# A nanobody against a chagasin domain from Streptomyces

How does a protein grip a surface where acidic side chains, aromatic rings and exposed backbone lie side by side? Each asks for different chemistry, and displacing water from any polar group has a price. That is the problem posed by our target, a proteinase inhibitor I42 chagasin domain-containing protein from Streptomyces.

The target: MGGSVGEVRVSARDSLVRVRAGDDVVVELPENPSTGYRWEITGIEGLDVTGDDHTPAPPGPAGAELVGAGGTRVLRLRAEKAGEGRLELAYRRPWEAEGENEGEYALRVTVV

Our starting nanobody: QVQLQESGGGLVQAGGSLRLSCAASGNIFSINTMGWYRQAPGKERELVASISLTGRTNYADSVKGRFTISRDNAKNTVYLQMNSLKPEDTAVYYCAAGESGAFFFPHLGEEDFDYWGQGTQVTVSS

Here is the predicted structure of the unmutated complex.
Amino acid sequence: MGGSVGEVRVSARDSLVRVRAGDDVVVELPENPSTGYRWEITGIEGLDVTGDDHTPAPPGPAGAELVGAGGTRVLRLRAEKAGEGRLELAYRRPWEAEGENEGEYALRVTVV
Amino acid sequence: QVQLQESGGGLVQAGGSLRLSCAASGNIFSINTMGWYRQAPGKERELVASISLTGRTNYADSVKGRFTISRDNAKNTVYLQMNSLKPEDTAVYYCAAGESGAFFFPHLGEEDFDYWGQGTQVTVSS
Repeated sequence: MGGSVGEVRVSARDSLVRVRAGDDVVVELPENPSTGYRWEITGIEGLDVTGDDHTPAPPGPAGAELVGAGGTRVLRLRAEKAGEGRLELAYRRPWEAEGENEGEYALRVTVV
Repeated sequence: QVQLQESGGGLVQAGGSLRLSCAASGNIFSINTMGWYRQAPGKERELVASISLTGRTNYADSVKGRFTISRDNAKNTVYLQMNSLKPEDTAVYYCAAGESGAFFFPHLGEEDFDYWGQGTQVTVSS
């Protein structure tokens, strides 16, 4: 497997991750775009955004709705240089000029 | 492996002020939201105030306009300035910190906080 870039996946529960320089960090967070709420980047340092996607929720077994419906926001970040990285997001409606965030996400990344 | 150290509690007359401090130490890079809870004798523990990494604050209705939470990220310390104190503010005040990456407001509960201090007594005499 030589030559492959490492990939570390994190979710809502993860607030700290350690990676090597050159690795990707893949942040997966719940997001339901039909409500108008989106995760917006409010702070970023030491990381470069390389991808930004949304994956809809799969249908439930036998067509039944399941708890946890809604999609997943997938942010891909590259940690190029050793040091400390930071990502901060707010879960809010983009058209609101300034409003109360329904949620926040903060990730600290140690790049070795 | 986060330790929380409270200070600043004590006895004060009604109408007076106190400032509580809570210093976090240990594996502090995982800490996101910090806050203060209080518990009066015979009552359930209740959220007093919280502050996120980005500085967003939330207050119990009973303390709005009188208490101010603030955070010094360089010292990993959270403060609670308590003004215009009333006898009903008498309680043990606990510092709390949560390490989850995501927090959803306004639905914070005790289960969102992973670390708790030992508490500091605040007594307000009439």

All structures and effects on binding here are a model's predictions, not measurements. Numbering runs sequentially along each chain, without an antibody scheme. Mutated residues always belong to the binder, and the partners they touch belong to the target.

At the start, the binder's CDR3 pairs backbone to backbone with target Ala12, Glu102, Glu104 and Ala106, flanked by CDR1 and CDR2. Each design modifies the running best.

## F29I + F104Y

Phe29 in CDR1 grazes target Arg108, and Phe104 in CDR3 packs on Trp39. By the model's reckoning, this variant is expected to bind about as well as the start, which we keep. Ile29 makes a backbone hydrogen bond to Arg108, and Tyr104 meets Trp39 and Tyr91, suggesting room for a hydroxyl.

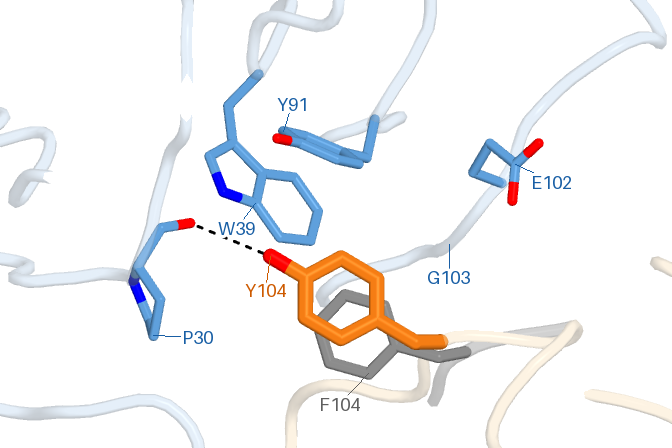
F104Y near target Trp39 and Tyr91, with the old side chain gray, the new one orange and target residues blue. Throughout, dashed lines are the polar contacts of just the one model drawn; some don't hold up in repeat predictions, and the text doesn't count them.

## S100K

Ser100 in CDR3 hydrogen-bonds to the backbone of target Ala12. Given lysine, the binder is predicted to bind better, and this becomes the running best. Lys100 only brushes Ala12, Arg13 and Ser15, so contacts don't explain the gain; positive charge may suit this acidic site.

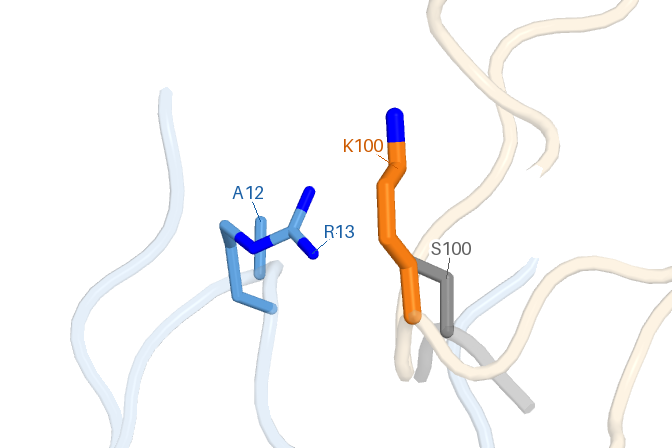
S100K beside target Ala12 and Arg13.

## F104I + P106R

In CDR3, Phe104 now rests on target Trp39 and Tyr91, and Pro106 on Glu102. Predicted binding deteriorates relative to the running best. Ile104 keeps both partners and Arg106 forms a salt bridge with Glu102, but perhaps that cannot repay losing a flat ring or proline's rigidity.

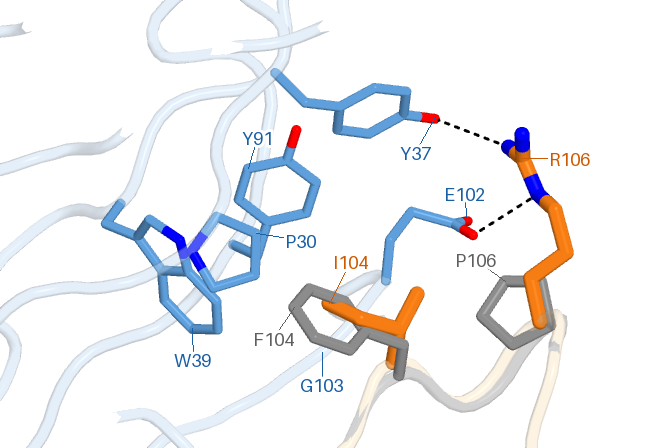
F104I + P106R near target Trp39, Tyr91 and Glu102.

## S30M + A102V

Ser30 in CDR1 bonds through its backbone to target Ser15. Ala102 in CDR3 pairs with Ala12 and packs against it and Tyr105. This variant is predicted to bind far less tightly than the running best. No reliable pose emerges. Valine could crowd a snug spot, though methionine may also contribute.

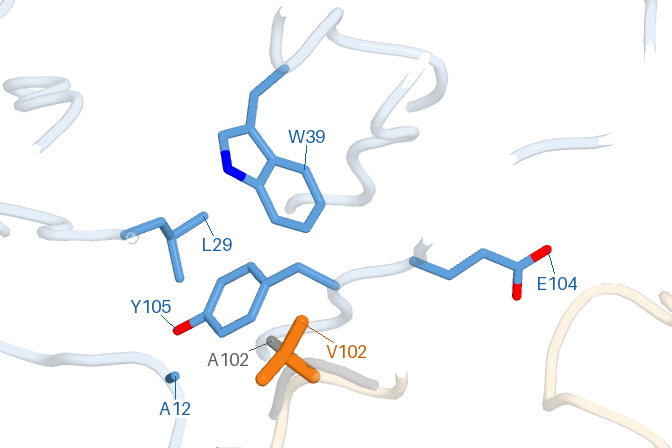
A102V beside target Ala12 and Tyr105.

## P106V

Here only Pro106, lying against target Glu102, changes. The binder is expected to bind less avidly than the running best. Valine scarcely reaches Glu102, so it may give up proline's packing and rigidity while offering the carboxylate nothing.

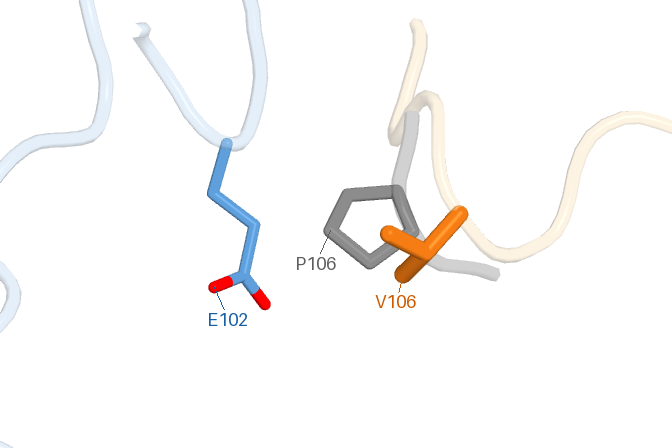
P106V beside target Glu102.

## L53F + R56S + F103N + F105Y

In CDR2, Leu53 grazes target Ala106, while Arg56 salt-bridges Glu100 and contacts Asn101 and Glu104. In CDR3, Phe103 and Phe105 pair with the backbone of Glu104 and Glu102. The model predicts a far weaker binder and cannot place it confidently. Losing arginine's charge is one possible cause among several.

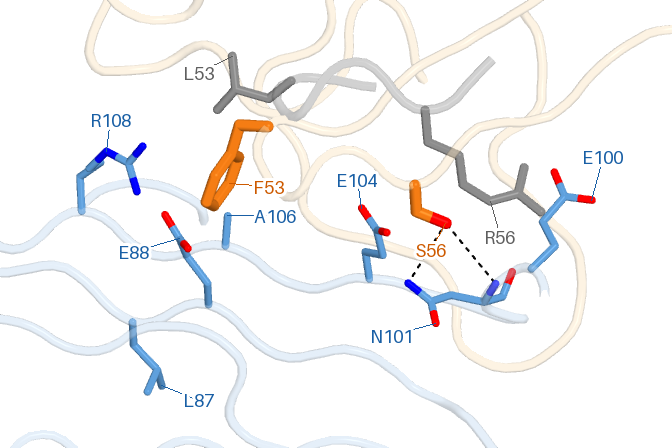
R56S and L53F near target Glu100, Asn101, Glu104 and Ala106.

## D114K

Asp114 in CDR3 has no steady target contact. With lysine there, the binder is predicted to bind far worse. No dependable pose appears, and the contacts offer no explanation. Perhaps the aspartate supports the loop's own shape.

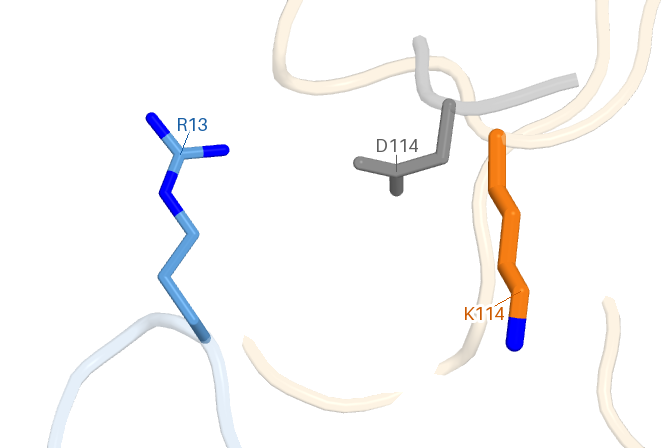
D114K with target Arg13.

## L53V + F103V + F104Y + P106K

Leu53 grazes target Ala106, Phe103 pairs with Glu104, Phe104 lies on Trp39 and Tyr91, and Pro106 on Glu102. Predicted binding improves, and we carry all four mutations forward.

Val103 keeps the backbone pairing, and it joins binder Ser52 and Thr54 in new packing on Glu104. Tyr104 holds Trp39, while Val53 and Lys106 touch only lightly. Valine's liking for strands and lysine's charge may help, but we cannot apportion credit.

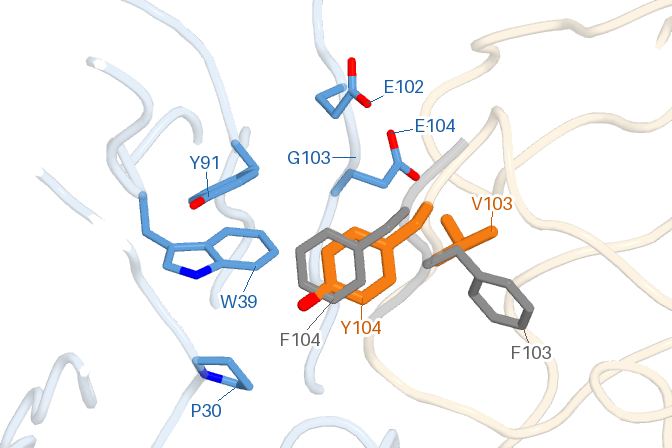
F104Y and F103V near target Trp39, Tyr91 and Glu104.

## F29I + K100G + G101S + Y104G

Phe29 now bonds through its backbone to target Arg108. Lys100 packs on Arg13, Gly101 in CDR3 pairs with Ala12 and Ala106, and Tyr104 covers Trp39. As modelled, this variant binds far less tightly than the running best. Its pose is unresolved; the new glycines could both remove packing and loosen CDR3.

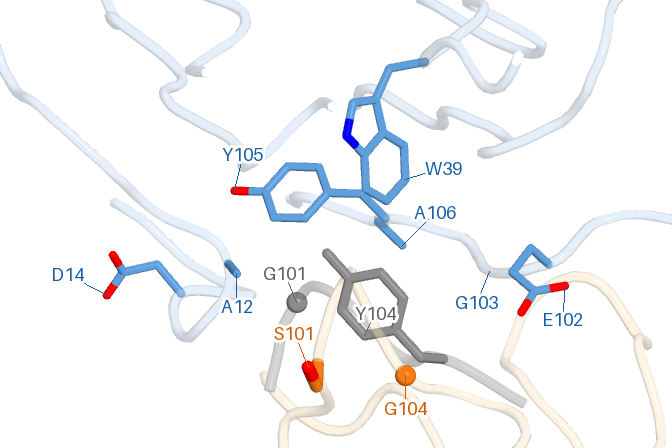
G101S and Y104G, laid onto the earlier design's pose, near target Ala12, Ala106 and Trp39.

## S52Q + G101S

Ser52 in CDR2 hydrogen-bonds to target Glu104 and packs against it, while Gly101 links Ala12 and Ala106. This binder is expected to bind far less avidly. The model settles on no pose, possibly because one or both larger residues disturb close contacts.

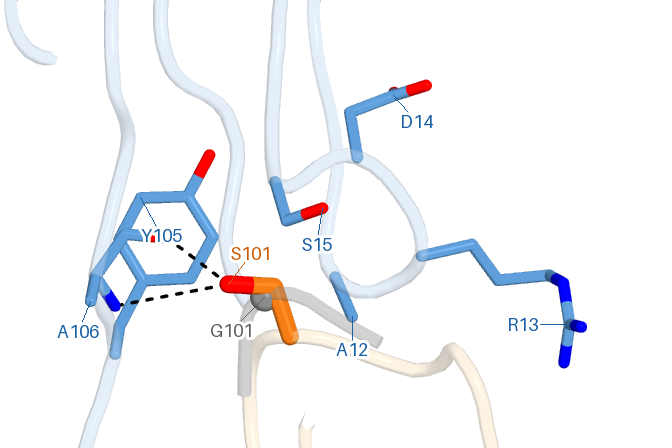
G101S beside target Ala12, Ser15 and Ala106.

## N32Y + R56F + V103L + Y104G

Asn32 in CDR1 bonds to the backbone of target Ala106, and Arg56 to that of Gly99 and Asn101. Val103 sits on Glu104, and Tyr104 on Trp39. By the model's prediction, this is a much weaker binder, with no trustworthy pose. Polar contacts and aromatic packing are disturbed together, so the cause stays open.

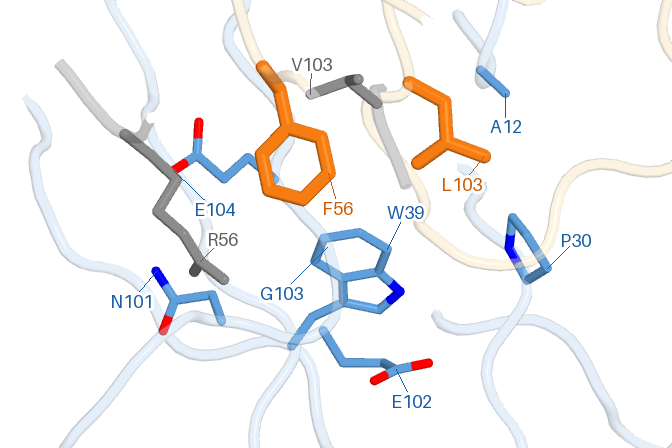
V103L and R56F near target Asn101 and Glu104.

## G101S

Now Gly101, paired with target Ala12 and Ala106, changes alone. Given serine, the binder is expected to bind far worse. Ser101 still bonds to both and packs on Ser15 and Tyr105, but binder Phe29 and Ser30 lose their backbone bonds to Arg108 and Ser15. Even a small side chain seems to shift CDR1 away, which could also account for both earlier designs containing it.

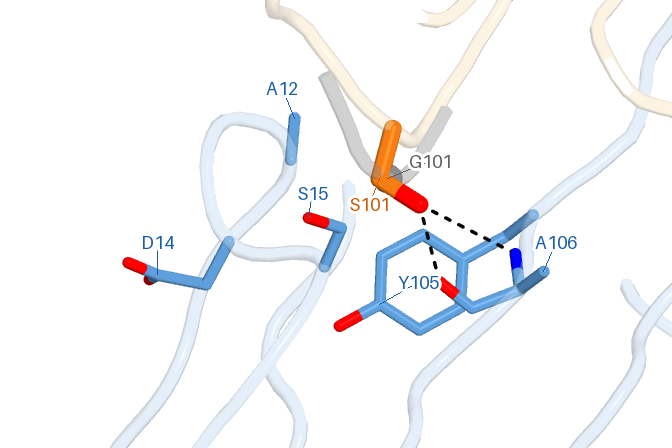
G101S among target Ala12, Ser15, Tyr105 and Ala106.

## Y104G

Tyr104 packs on target Trp39, and glycine removes its whole side chain. Predicted binding deteriorates sharply, and no firm pose remains. The ring probably anchors CDR3 by burying hydrophobic surface, and glycine may also slacken the loop.

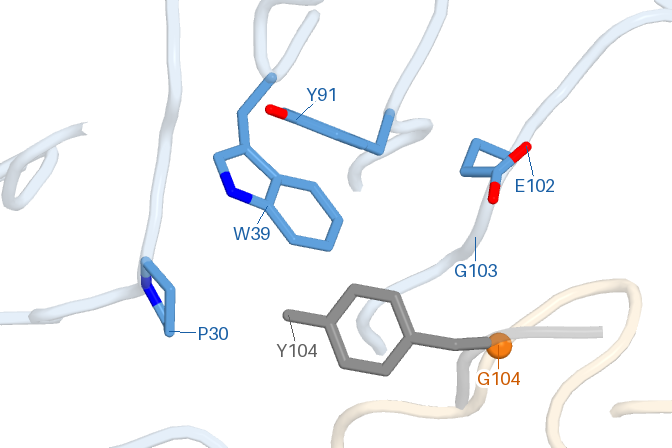
Y104G near target Trp39 and Tyr91.

## V103K

Val103 pairs with target Glu104 and packs against it. Taken alone, V103K is predicted to bind far less tightly than the running best. The model finds no convincing pose despite the complementary charge. Both phenylalanine and valine work here, so the position appears to prefer a hydrophobic residue.

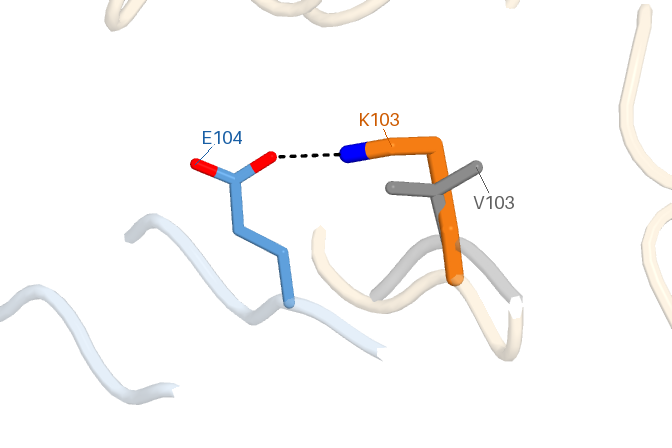
V103K beside target Glu104.

## F29Y + S30N + S52D + Y104T

Phe29 and Ser30 bond through their backbones to target Arg108 and Ser15; Ser52 engages Glu104, and Tyr104 Trp39. This binder is expected to bind far less avidly, and its placement is uncertain. Aspartate could repel Glu104 and threonine lacks the ring, but neither is tested separately.

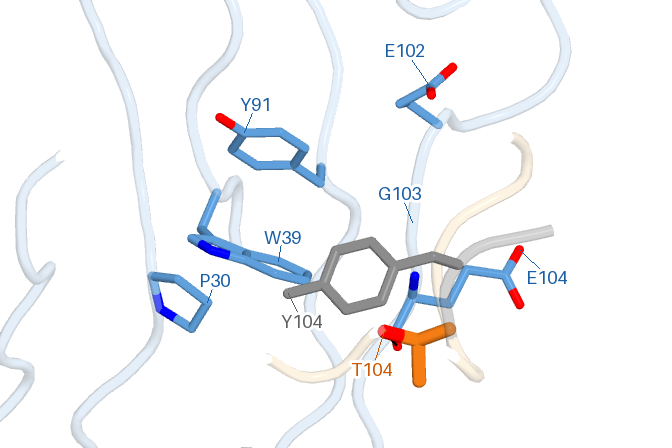
Y104T near target Trp39 and Tyr91.

## E99R + F105L

Glu99 in CDR3 makes a backbone bond to target Ser15. Phe105 pairs with Glu102 and lies along Asn101 through Glu104. The model predicts a stronger binder, and it becomes the running best.

Both backbone contacts survive, though Leu105 packs only on Glu102. Binder Arg56 gains a salt bridge with Glu102, and binder Lys106 and His107 reach target Glu100. Added positive charge may suit the acidic surface, or the smaller leucine may let its neighbors settle closer.

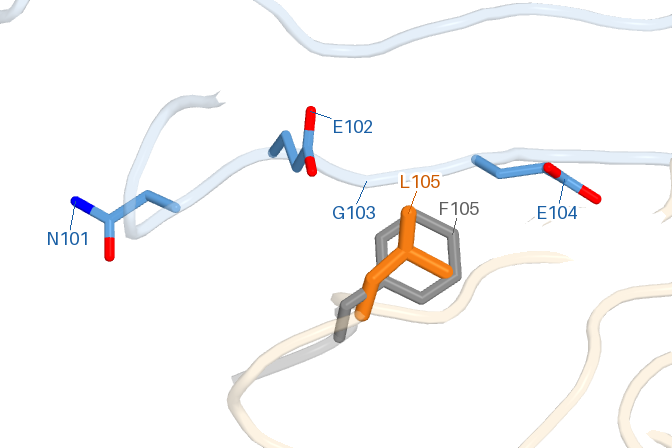
F105L beside target Asn101, Glu102, Gly103 and Glu104.

## F29L + S30N + R56H + G101K

Phe29 skims target Arg108, Ser30 bonds to Ser15, Arg56 salt-bridges Glu102, and Gly101 links Ala12 and Ala106. Given these mutations, the binder is predicted to bind far worse. No clear pose results. Lysine probably cannot fit where even serine is costly, and histidine may forfeit the salt bridge.

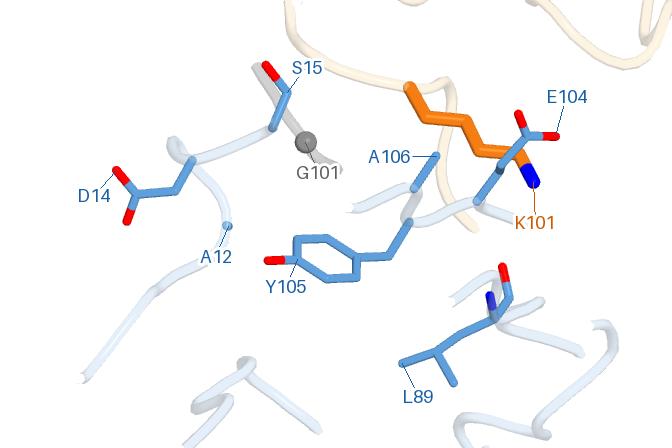
G101K, laid onto the earlier design's pose, near target Ala12, Ser15 and Ala106.

## Y104V

Tyr104 currently rests on target Trp39 and Tyr91. With valine, predicted binding falls steeply and the pose becomes unreliable. Hydrophobicity alone seems insufficient: these rings apparently want a broad partner, as the isoleucine design also hints.

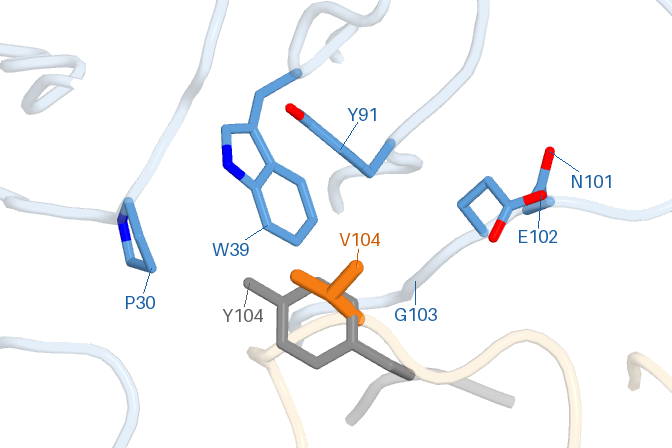
Y104V near target Trp39 and Tyr91.

## F29V + S52Y + R56Y + L105A

Phe29 skims target Arg108, Ser52 bonds to Glu104, and Arg56 and Leu105 engage Glu102. This variant is predicted to bind less tightly than the running best. Tyr52 spreads over Glu104, Tyr105 and Ala106, and Tyr56 over Asn101 and Glu104, while Ala105 keeps only its backbone pairing. The new contacts may not repay losing Arg56's salt bridge and Leu105's packing.

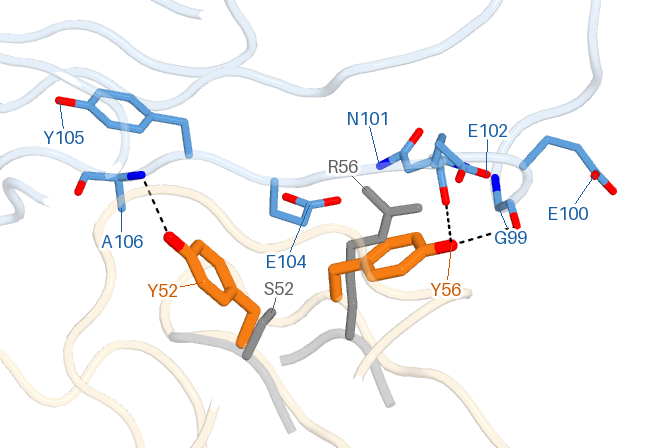
R56Y and S52Y near target Asn101, Glu104, Tyr105 and Ala106.

## What this target wants

The best design carries L53V + E99R + S100K + F103V + F104Y + F105L + P106K. It has a confidently modelled interface and is predicted to bind far better than the start.

Its sequence: QVQLQESGGGLVQAGGSLRLSCAASGNIFSINTMGWYRQAPGKERELVASISVTGRTNYADSVKGRFTISRDNAKNTVYLQMNSLKPEDTAVYYCAAGRKGAVYLKHLGEEDFDYWGQGTQVTVSS

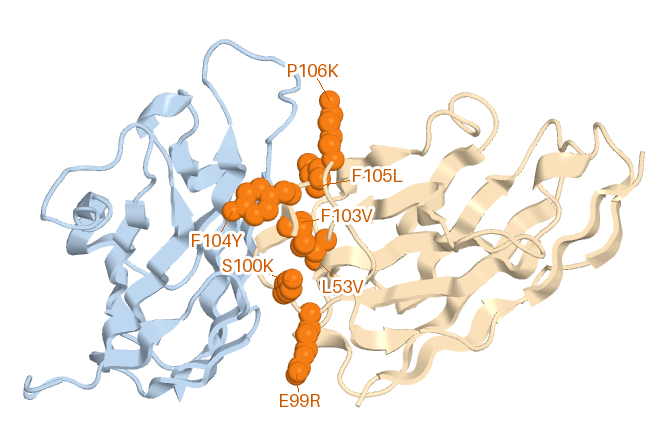
The final complex, with the target pale blue, the binder pale orange and side chains that differ from the start as orange spheres.

The predictions favor a CDR3 whose positions 101 to 103 and 105 pair with the target's backbone. They favor glycine at binder position 101, a hydrophobic residue at 103, and an aromatic ring at 104 against target Trp39 and Tyr91. They also prefer lysine to serine at binder position 100.

With less certainty, since these change only in combination or not at all, they support keeping binder Ala102 small, Ser52 and Thr54 bonded to target Glu104, and Arg56 facing Glu102. Binder Arg99, Leu105 and Lys106 likewise arrive in company.

They argue against enlarging binder Gly101, stripping the ring from 104, or putting valine at 106. And although the site is acidic, they disfavor lysine at binder positions 103 and 114, so positive charge has to be placed with care.